The binder covers a mostly helical surface of a bacterial glutamyl-tRNA amidotransferase. Leucines, valines and a tyrosine give this surface a nonpolar patch, and acidic and basic side chains lie around it. The binder is a 66-residue miniprotein that meets the site with its first and third helices.

Target sequence: MKAGDKLKVGTLRMLTAALVNREKEVLHELSDDEVREVAAREVKRHTESIEAFEQGDRPDLVAKETAERDLLTTYAPEQLTDAEVDALIDEAIAATGATGAKEMGKVMGAVMARAKGKVDGTVVQAKVRARLDT

Starting binder sequence: NNPNMTPEEELRDLKIAHRFVKLAQVIAAEDDPERRREGAKALLERAAKELKDDDQYAVVWEILNQ

In silico complex, binder last:
Amino acid sequence: MKAGDKLKVGTLRMLTAALVNREKEVLHELSDDEVREVAAREVKRHTESIEAFEQGDRPDLVAKETAERDLLTTYAPEQLTDAEVDALIDEAIAATGATGAKEMGKVMGAVMARAKGKVDGTVVQAKVRARLDT
Amino acid sequence: NNPNMTPEEELRDLKIAHRFVKLAQVIAAEDDPERRREGAKALLERAAKELKDDDQYAVVWEILNQ
């Protein structure tokens, strides 16, 4: 009970500090989408920390970071389904006219401009590569 | 997090808490102890009324009592 309350309060304090810092960077009040993007960035940073603590054999820190990440995930953007990702990729290929692997970056740029924070970029890259290979 | 809050309600609470954190930092920097005390009391009363999440209220409280 007390430990759970301290973990949640500490996580929320960290998130609100990140929001304050982001507002200083962009010099305007954050929109709902911008707030969720800050949360998504914090989720990614926690994922990276989990990987490091696993390599350092610190399961206590892994558990803490995982609990914090789960709380932060509530504020991050809802992820796209596979069908939505496929549709965005097909639209991006049509819009860019891409026909081969040399145009991967063009397609990736178009997809991620619309889906930033809502999809794993490595998943998108694999799907785009599969479509552009002959 | 809270099973009785929708994701939209959770985001609204976070944005309210964010606003209160900024105000709390200003109040905490006030040199006059009486004005600091009066400001903290007023802010905590507002935070208790507007925030649904007790843990977000606790964040505001910690900044004012650091």

All structures and outcomes here are computed predictions, and none has been confirmed by experiment. Each design is compared with its parent, the best design up to that point.

## Design 1: K22M

K22M seems, in the prediction, not to matter for binding. Binder K22, on helix 1, forms a salt bridge with target E23, whereas methionine only grazes target V20 and E23. Elsewhere, binder Q66 gains a hydrogen bond to target R13. The bridge may be dispensable, or the new bond may offset its loss. The starting design remains the parent.

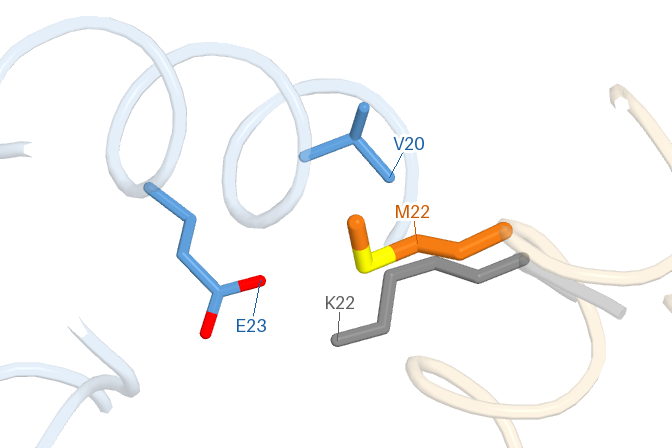
K22M with the old side chain in gray, the new one in orange, and target V20 and E23 in blue. These views use one predicted model apiece and draw its polar contacts as dashes; only those that persist from model to model count as bonds in the text.

## Design 2: D53H and V59I

With D53H and V59I in place, predicted binding is weaker than for the parent. Binder D53, in a loop, pairs with target K8, and binder V59, on helix 3, rests against target L12 and R13. The variant cannot be placed reliably on the target. Losing the negative charge or adding bulk at position 59 could each be responsible, and neither mutation is kept.

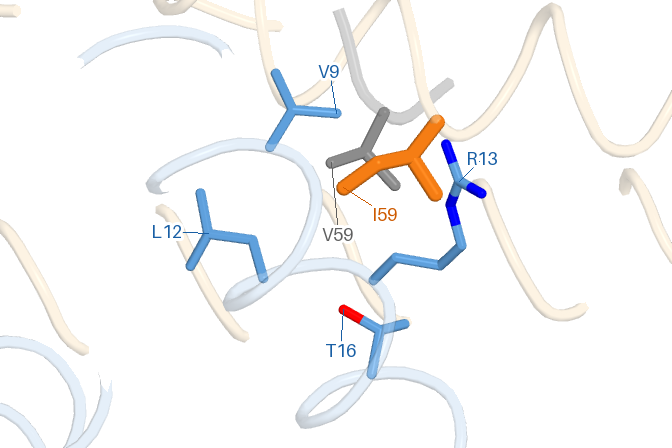
V59I with target V9, L12, R13 and T16.

## Design 3: L14F

Given L14F, modelled binding drops sharply. Binder L14, on helix 1, sits against target L15, L19 and Y75 in the nonpolar patch. With phenylalanine, no dependable binding mode emerges. Both side chains are hydrophobic, so the likely problem is shape: a rigid ring may not fit the space that leucine fills. Leucine stays.

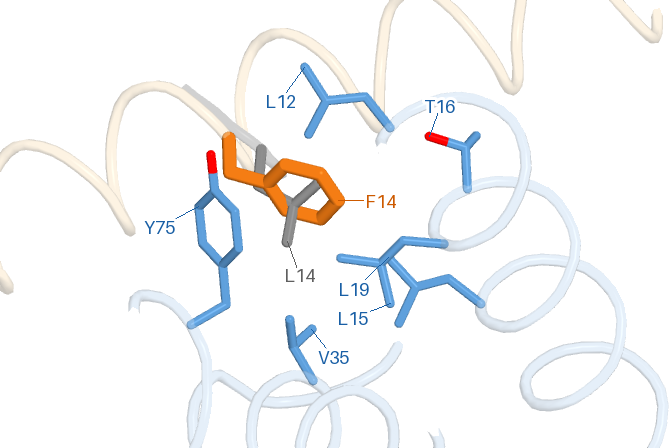
L14F with target L15, L19, Y75 and their neighbours.

## Design 4: H18D and I63L

Versus the parent, the H18D and I63L variant is predicted to be the weaker binder. Binder H18, on helix 1, lies against target L19, V20 and E23, while binder I63, on helix 3, just brushes target R13. The variant's placement is uncertain. An aspartate would plausibly be unwelcome beside an acid and two nonpolar residues, but I63L may contribute too. Both are dropped.

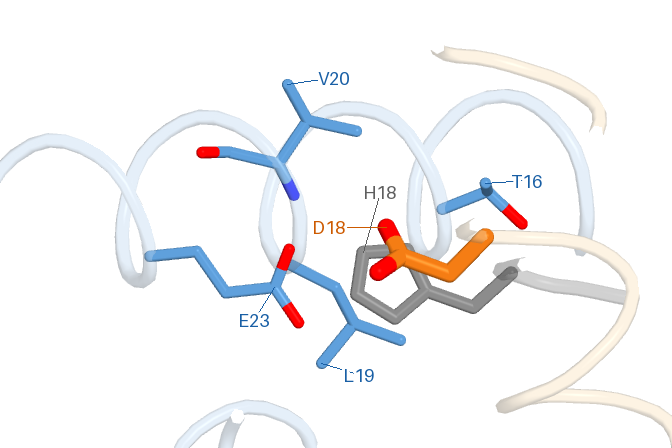
H18D with target T16, L19, V20 and E23.

## Design 5: D55Q

If D55Q is built into the binder, the target is expected to find it a tighter partner. Binder D55, on helix 3, touches target K8 and V9 and forms a salt bridge with that lysine, but it also sits near the like charge of target D5. Glutamine gives up the bridge, contacts all three residues and hydrogen bonds to target D5, so relief of repulsion is a plausible explanation.

Elsewhere, binder P7 gains a backbone hydrogen bond to target R36, binder V21 meets target T16, and binder Q56 loses its packing against target L12. This design becomes the parent.

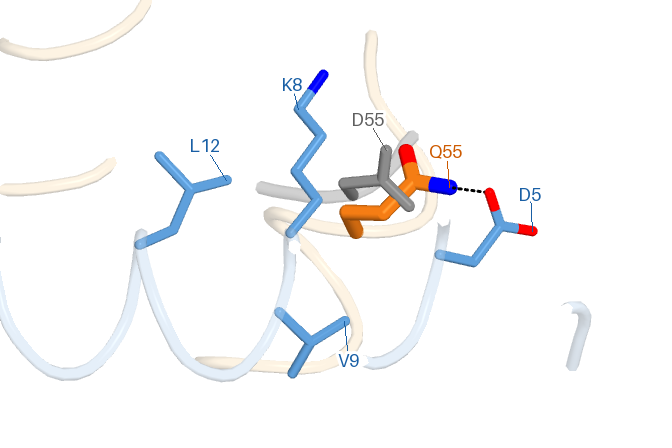
D55Q with target D5, K8, V9 and L12.

## Design 6: K15I

K15I appears to hurt predicted binding severely. Binder K15, on helix 1, makes a salt bridge with target D32, and the isoleucine variant has no well-defined position on the target. A short nonpolar side chain cannot complement an aspartate, which suggests that this charge pair matters. Lysine is retained.

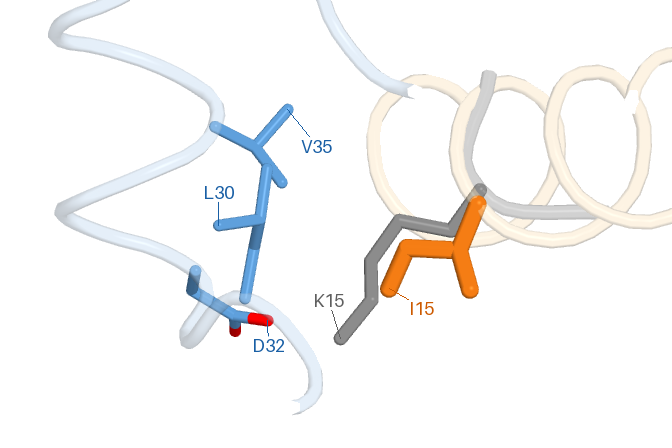
K15I, laid onto the parent's pose, with target L30, D32 and V35.

## Design 7: E10D and Q56I

With E10D and Q56I in place, computed binding is weaker than the parent's. Binder position 10, on helix 1, touches target Y75 with either acid. Binder position 56, on helix 3, makes only glancing contact with target L12 before and after. The contacts do not explain the loss, and neither mutation goes forward.

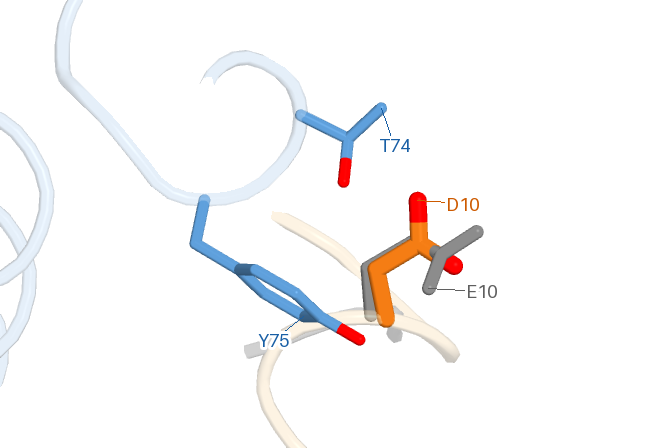
E10D with target T74 and Y75.

## Design 8: L11Y

Given L11Y, predicted binding falls steeply. Binder L11, on helix 1, nestles against target D32, V35 and R36. The tyrosine variant yields no trustworthy complex, so there are no new contacts to inspect. Tyrosine adds both a ring and a hydroxyl, and this design alone cannot separate their effects. The parent stands.

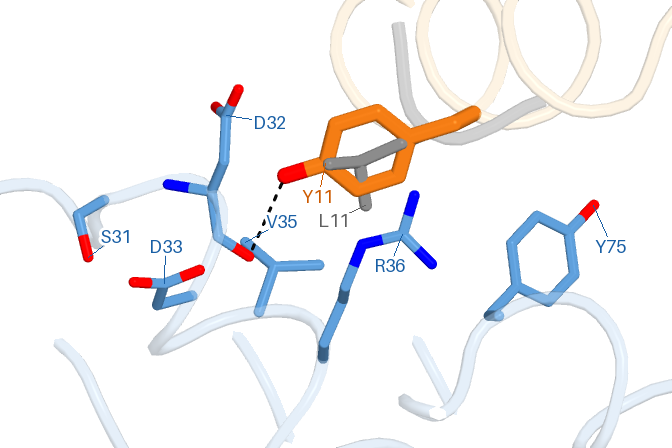
L11Y with target D32, V35, R36 and their neighbours.

## Design 9: H18L

Versus the parent, the H18L variant is modelled as an about equally good binder. The histidine here touches target L19 and E23, while leucine touches the nonpolar target pair L19 and V20. Binder K15 also gains a hydrogen bond to the backbone of target L30. Histidine's polar ring appears unnecessary, but the mutation is not adopted.

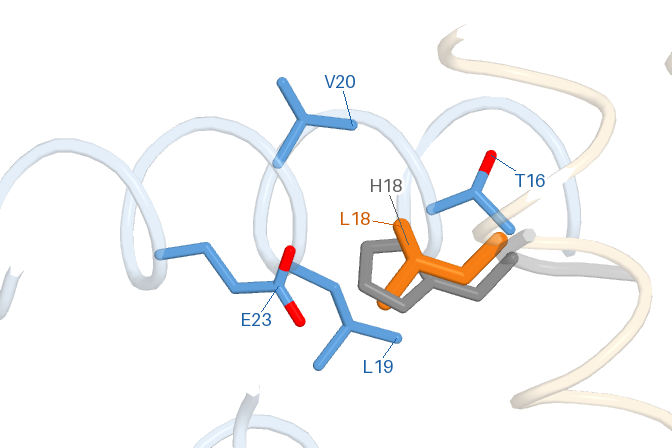
H18L with target T16, L19, V20 and E23.

## Design 10: K22Y

If K22Y is introduced, the target is predicted to find the binder a much looser partner. Tyrosine cannot form the salt bridge with target E23, and the variant does not settle into a clear pose. Methionine also lacks that bridge and is tolerated in the starting design, so the bulky ring is a likelier cause than the missing charge alone. Binder K22 stays.

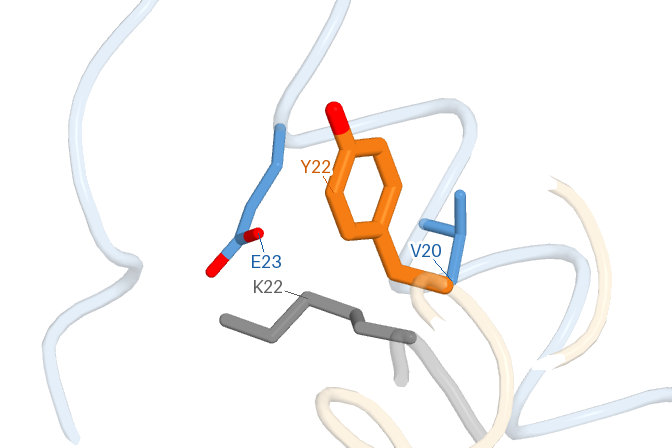
K22Y with target V20 and E23.

## Design 11: L11F

L11F seems to help binding in the prediction. Phenylalanine contacts target D32, V35 and R36, as leucine does, and may fill the space more completely. Since this ring is accommodated, the poor result for L11Y probably comes from its hydroxyl, which could clash or be buried without a partner.

Binder E10 gains a hydrogen bond to target Y75, and binder K15 and Q56 now lean on target D32 and L12, respectively. The bond from binder P7 to target R36 is lost, as is the contact of binder V21 with target T16. The new parent carries L11F and D55Q.

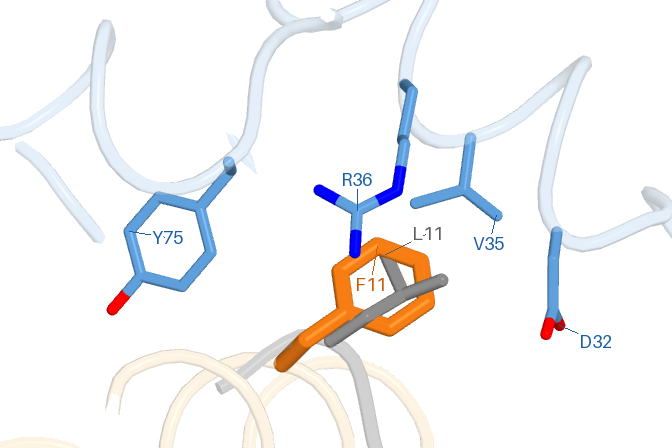
L11F with target D32, V35, R36 and Y75.

## Design 12: L14M and V59Q

With L14M and V59Q in place, modelled binding is far weaker than for the parent. Binder L14 contacts target L15, L19 and Y75, and binder V59 contacts target V9, L12 and R13. The variant's own contacts cannot be assigned reliably. Methionine is more flexible than leucine and glutamine more polar than valine, so either could disturb the nonpolar packing. Both are discarded.

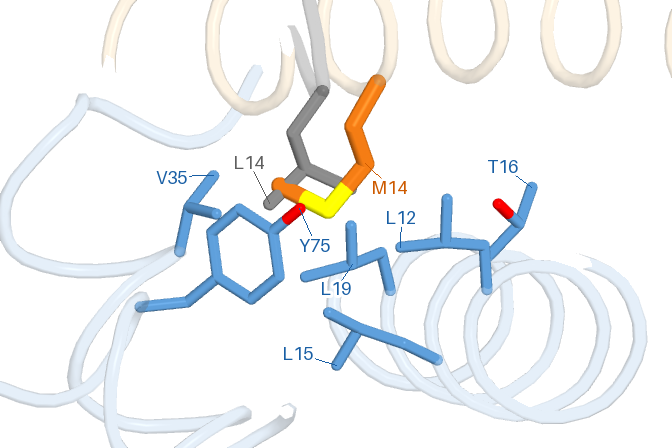
L14M with target L15, L19, Y75 and nearby residues.

## Design 13: R35K and Q56A

Given R35K and Q56A, predicted binding rises. Binder position 35, on helix 2, has no consistent target contact with either side chain. Alanine at binder position 56 gives up most of the contact with target L12, while binder V21 regains its contact with target T16. The smaller residue may let the helices seat better, but neither mutation is tested alone. Both join L11F and D55Q in the parent.

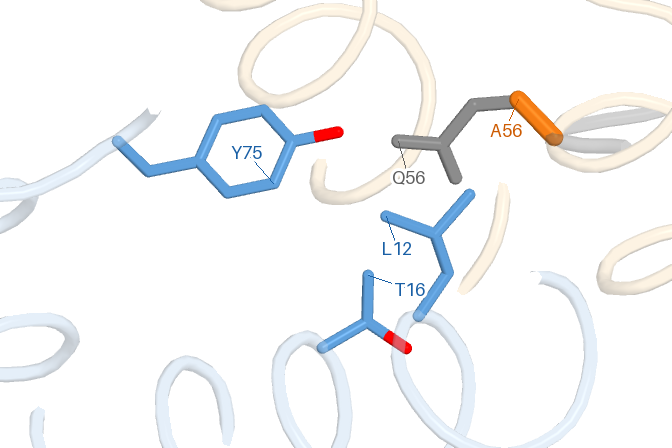
Q56A with target L12, T16 and Y75.

## Design 14: D53E and A56S

Versus the parent, the D53E and A56S variant is expected to be much the weaker binder. Glutamate keeps the charge of binder D53 but loses its salt bridge with target K8, and serine loses the light touch on target L12. Binder E10 also loses its packing against target T74 and its hydrogen bond to target Y75. Side-chain length may matter in the loop, although A56S could share the blame. Neither is kept.

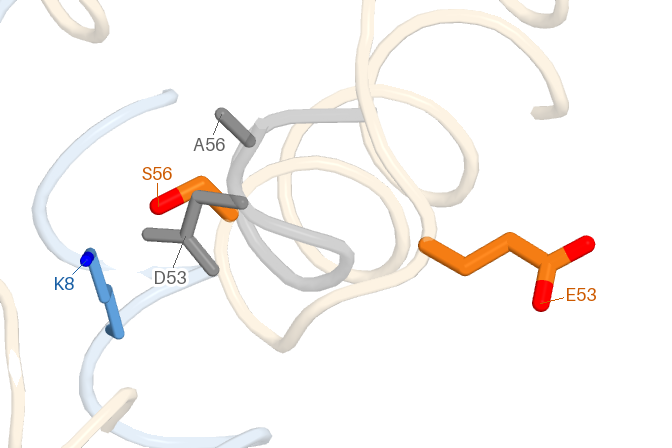
D53E and A56S with target K8, the old binder laid onto the new pose.

## Design 15: H18L and Q55D

If H18L and Q55D are made together, the target is predicted to find the binder an essentially unchanged partner. Leucine keeps the contacts with target L19 and V20 but drops target E23. Aspartate still lies against target D5, K8 and V9, without glutamine's hydrogen bond. Retained packing may be enough at both positions. The parent stays as it is.

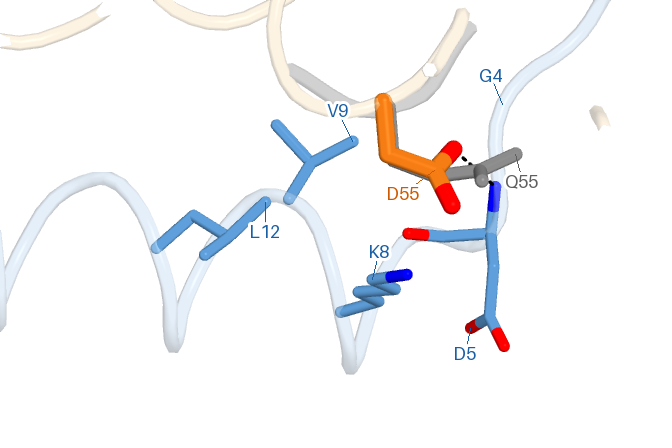
Q55D with target G4, D5, K8, V9 and L12.

## Design 16: A17E and E62R

The pair A17E and E62R appears to hurt computed binding badly. Binder A17, on helix 1, only skims target T16, and binder E62, on helix 3, forms a salt bridge with target R13. No convincing complex emerges for the variant. Arginine would face a like charge, and glutamate would add charge and bulk near the nonpolar patch. Either could account for the loss, and both are dropped.

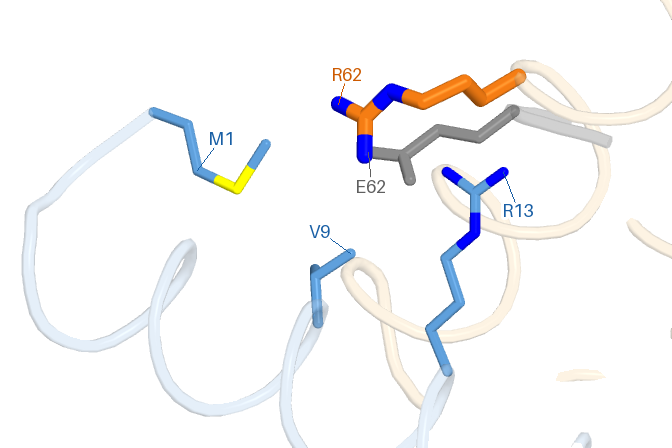
E62R, laid onto the parent's pose, with target M1, V9 and R13.

## Design 17: H18R

With H18R in place, predicted binding is weaker than for the parent. Arginine keeps contact with target L19 and E23 and forms salt bridges with target E23 and E29. However, it leaves target V20, and binder E10 no longer packs against target T74. Salt bridges open to water often add little, and these may not repay the lost packing. Histidine stays.

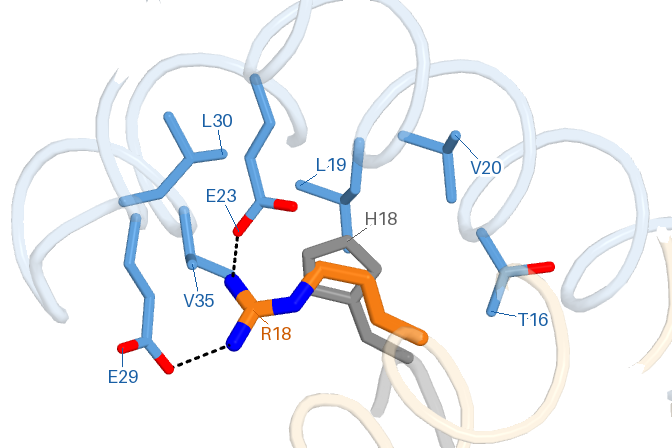
H18R with target L19, V20, E23, E29 and their neighbours.

## Design 18: L14F and V21I

Given L14F and V21I, modelled binding drops a long way. On helix 1, binder L14 meets target L15, L19 and Y75, and binder V21 meets target T16. The variant's pose is unresolved. L14F alone causes a similarly large predicted loss in design 3, so it is the probable cause, and the effect of V21I remains unknown. Neither is carried forward.

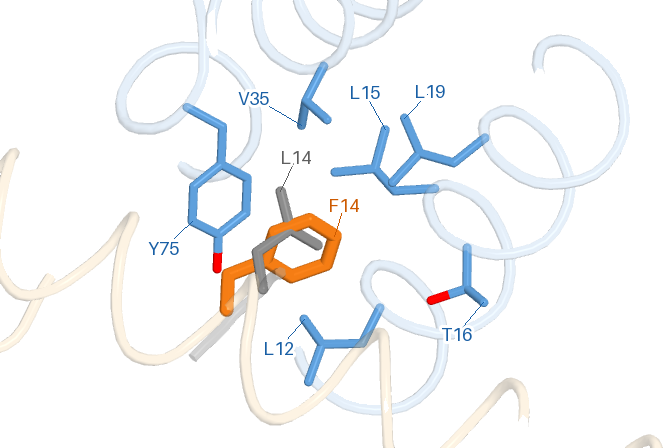
L14F with target L12, L15, T16, L19, V35 and Y75.

## Design 19: Q55D

Versus the parent, the Q55D variant is predicted to bind about equally well. Aspartate keeps the packing against target D5, K8 and V9, but exchanges the hydrogen bond to target D5 for a close approach of like charges. The advantage of glutamine in design 5 therefore seems to depend on the rest of the binder, in a way these contacts do not explain. Binder Q55 is retained.

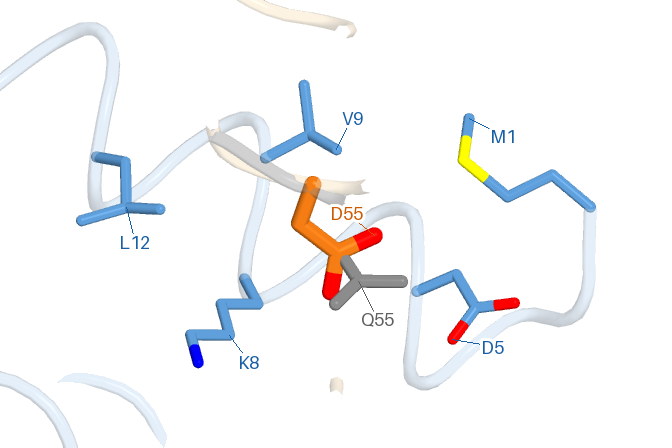
Q55D with target M1, D5, K8, V9 and L12.

## The resulting binder

The best design overall is design 13, which carries L11F, R35K, D55Q and Q56A. It is predicted to bind far better than the starting design, and its interface is modelled with confidence.

Final binder sequence: NNPNMTPEEEFRDLKIAHRFVKLAQVIAAEDDPEKRREGAKALLERAAKELKDDQAYAVVWEILNQ

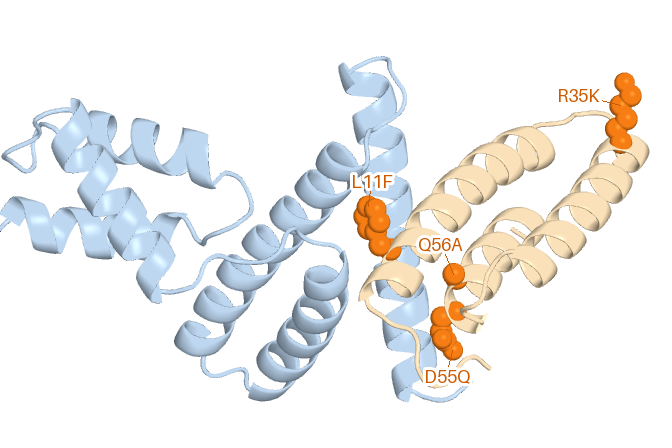
The final complex, with the target in pale blue, the binder in pale orange and the side chains that differ from the start as orange spheres.

## What the target wants

The predictions favor closely fitted nonpolar side chains. Binder F11 lies against target D32, V35 and R36, binder L14 against target L15, L19 and Y75, and binder V59 against target V9, L12 and R13. Binder V21 and A58 extend this packing to target T16 and V9, respectively.

Around these, the predictions favor complementary charges. The clearest case is binder K15 with target D32. Binder D53 with target K8 and binder E62 with target R13 also look worth keeping, as does binder E10, which reaches target K8, T74 and Y75. These three positions, like binder V59, are changed only in double mutants, so their individual importance is less certain.

Other binder positions allow some choice. Position 18 accepts histidine or leucine, and position 22 lysine or methionine. At position 55, glutamine does at least as well as aspartate, and alanine at 56 is favored together with R35K.

The predictions argue against tyrosine at binder positions 11 and 22, phenylalanine at 14, isoleucine at 15 and arginine at 18. More tentatively, they disfavor an acid at 17 or 18, replacing the aspartate at 53, a polar residue at 59 and a positive charge at 62.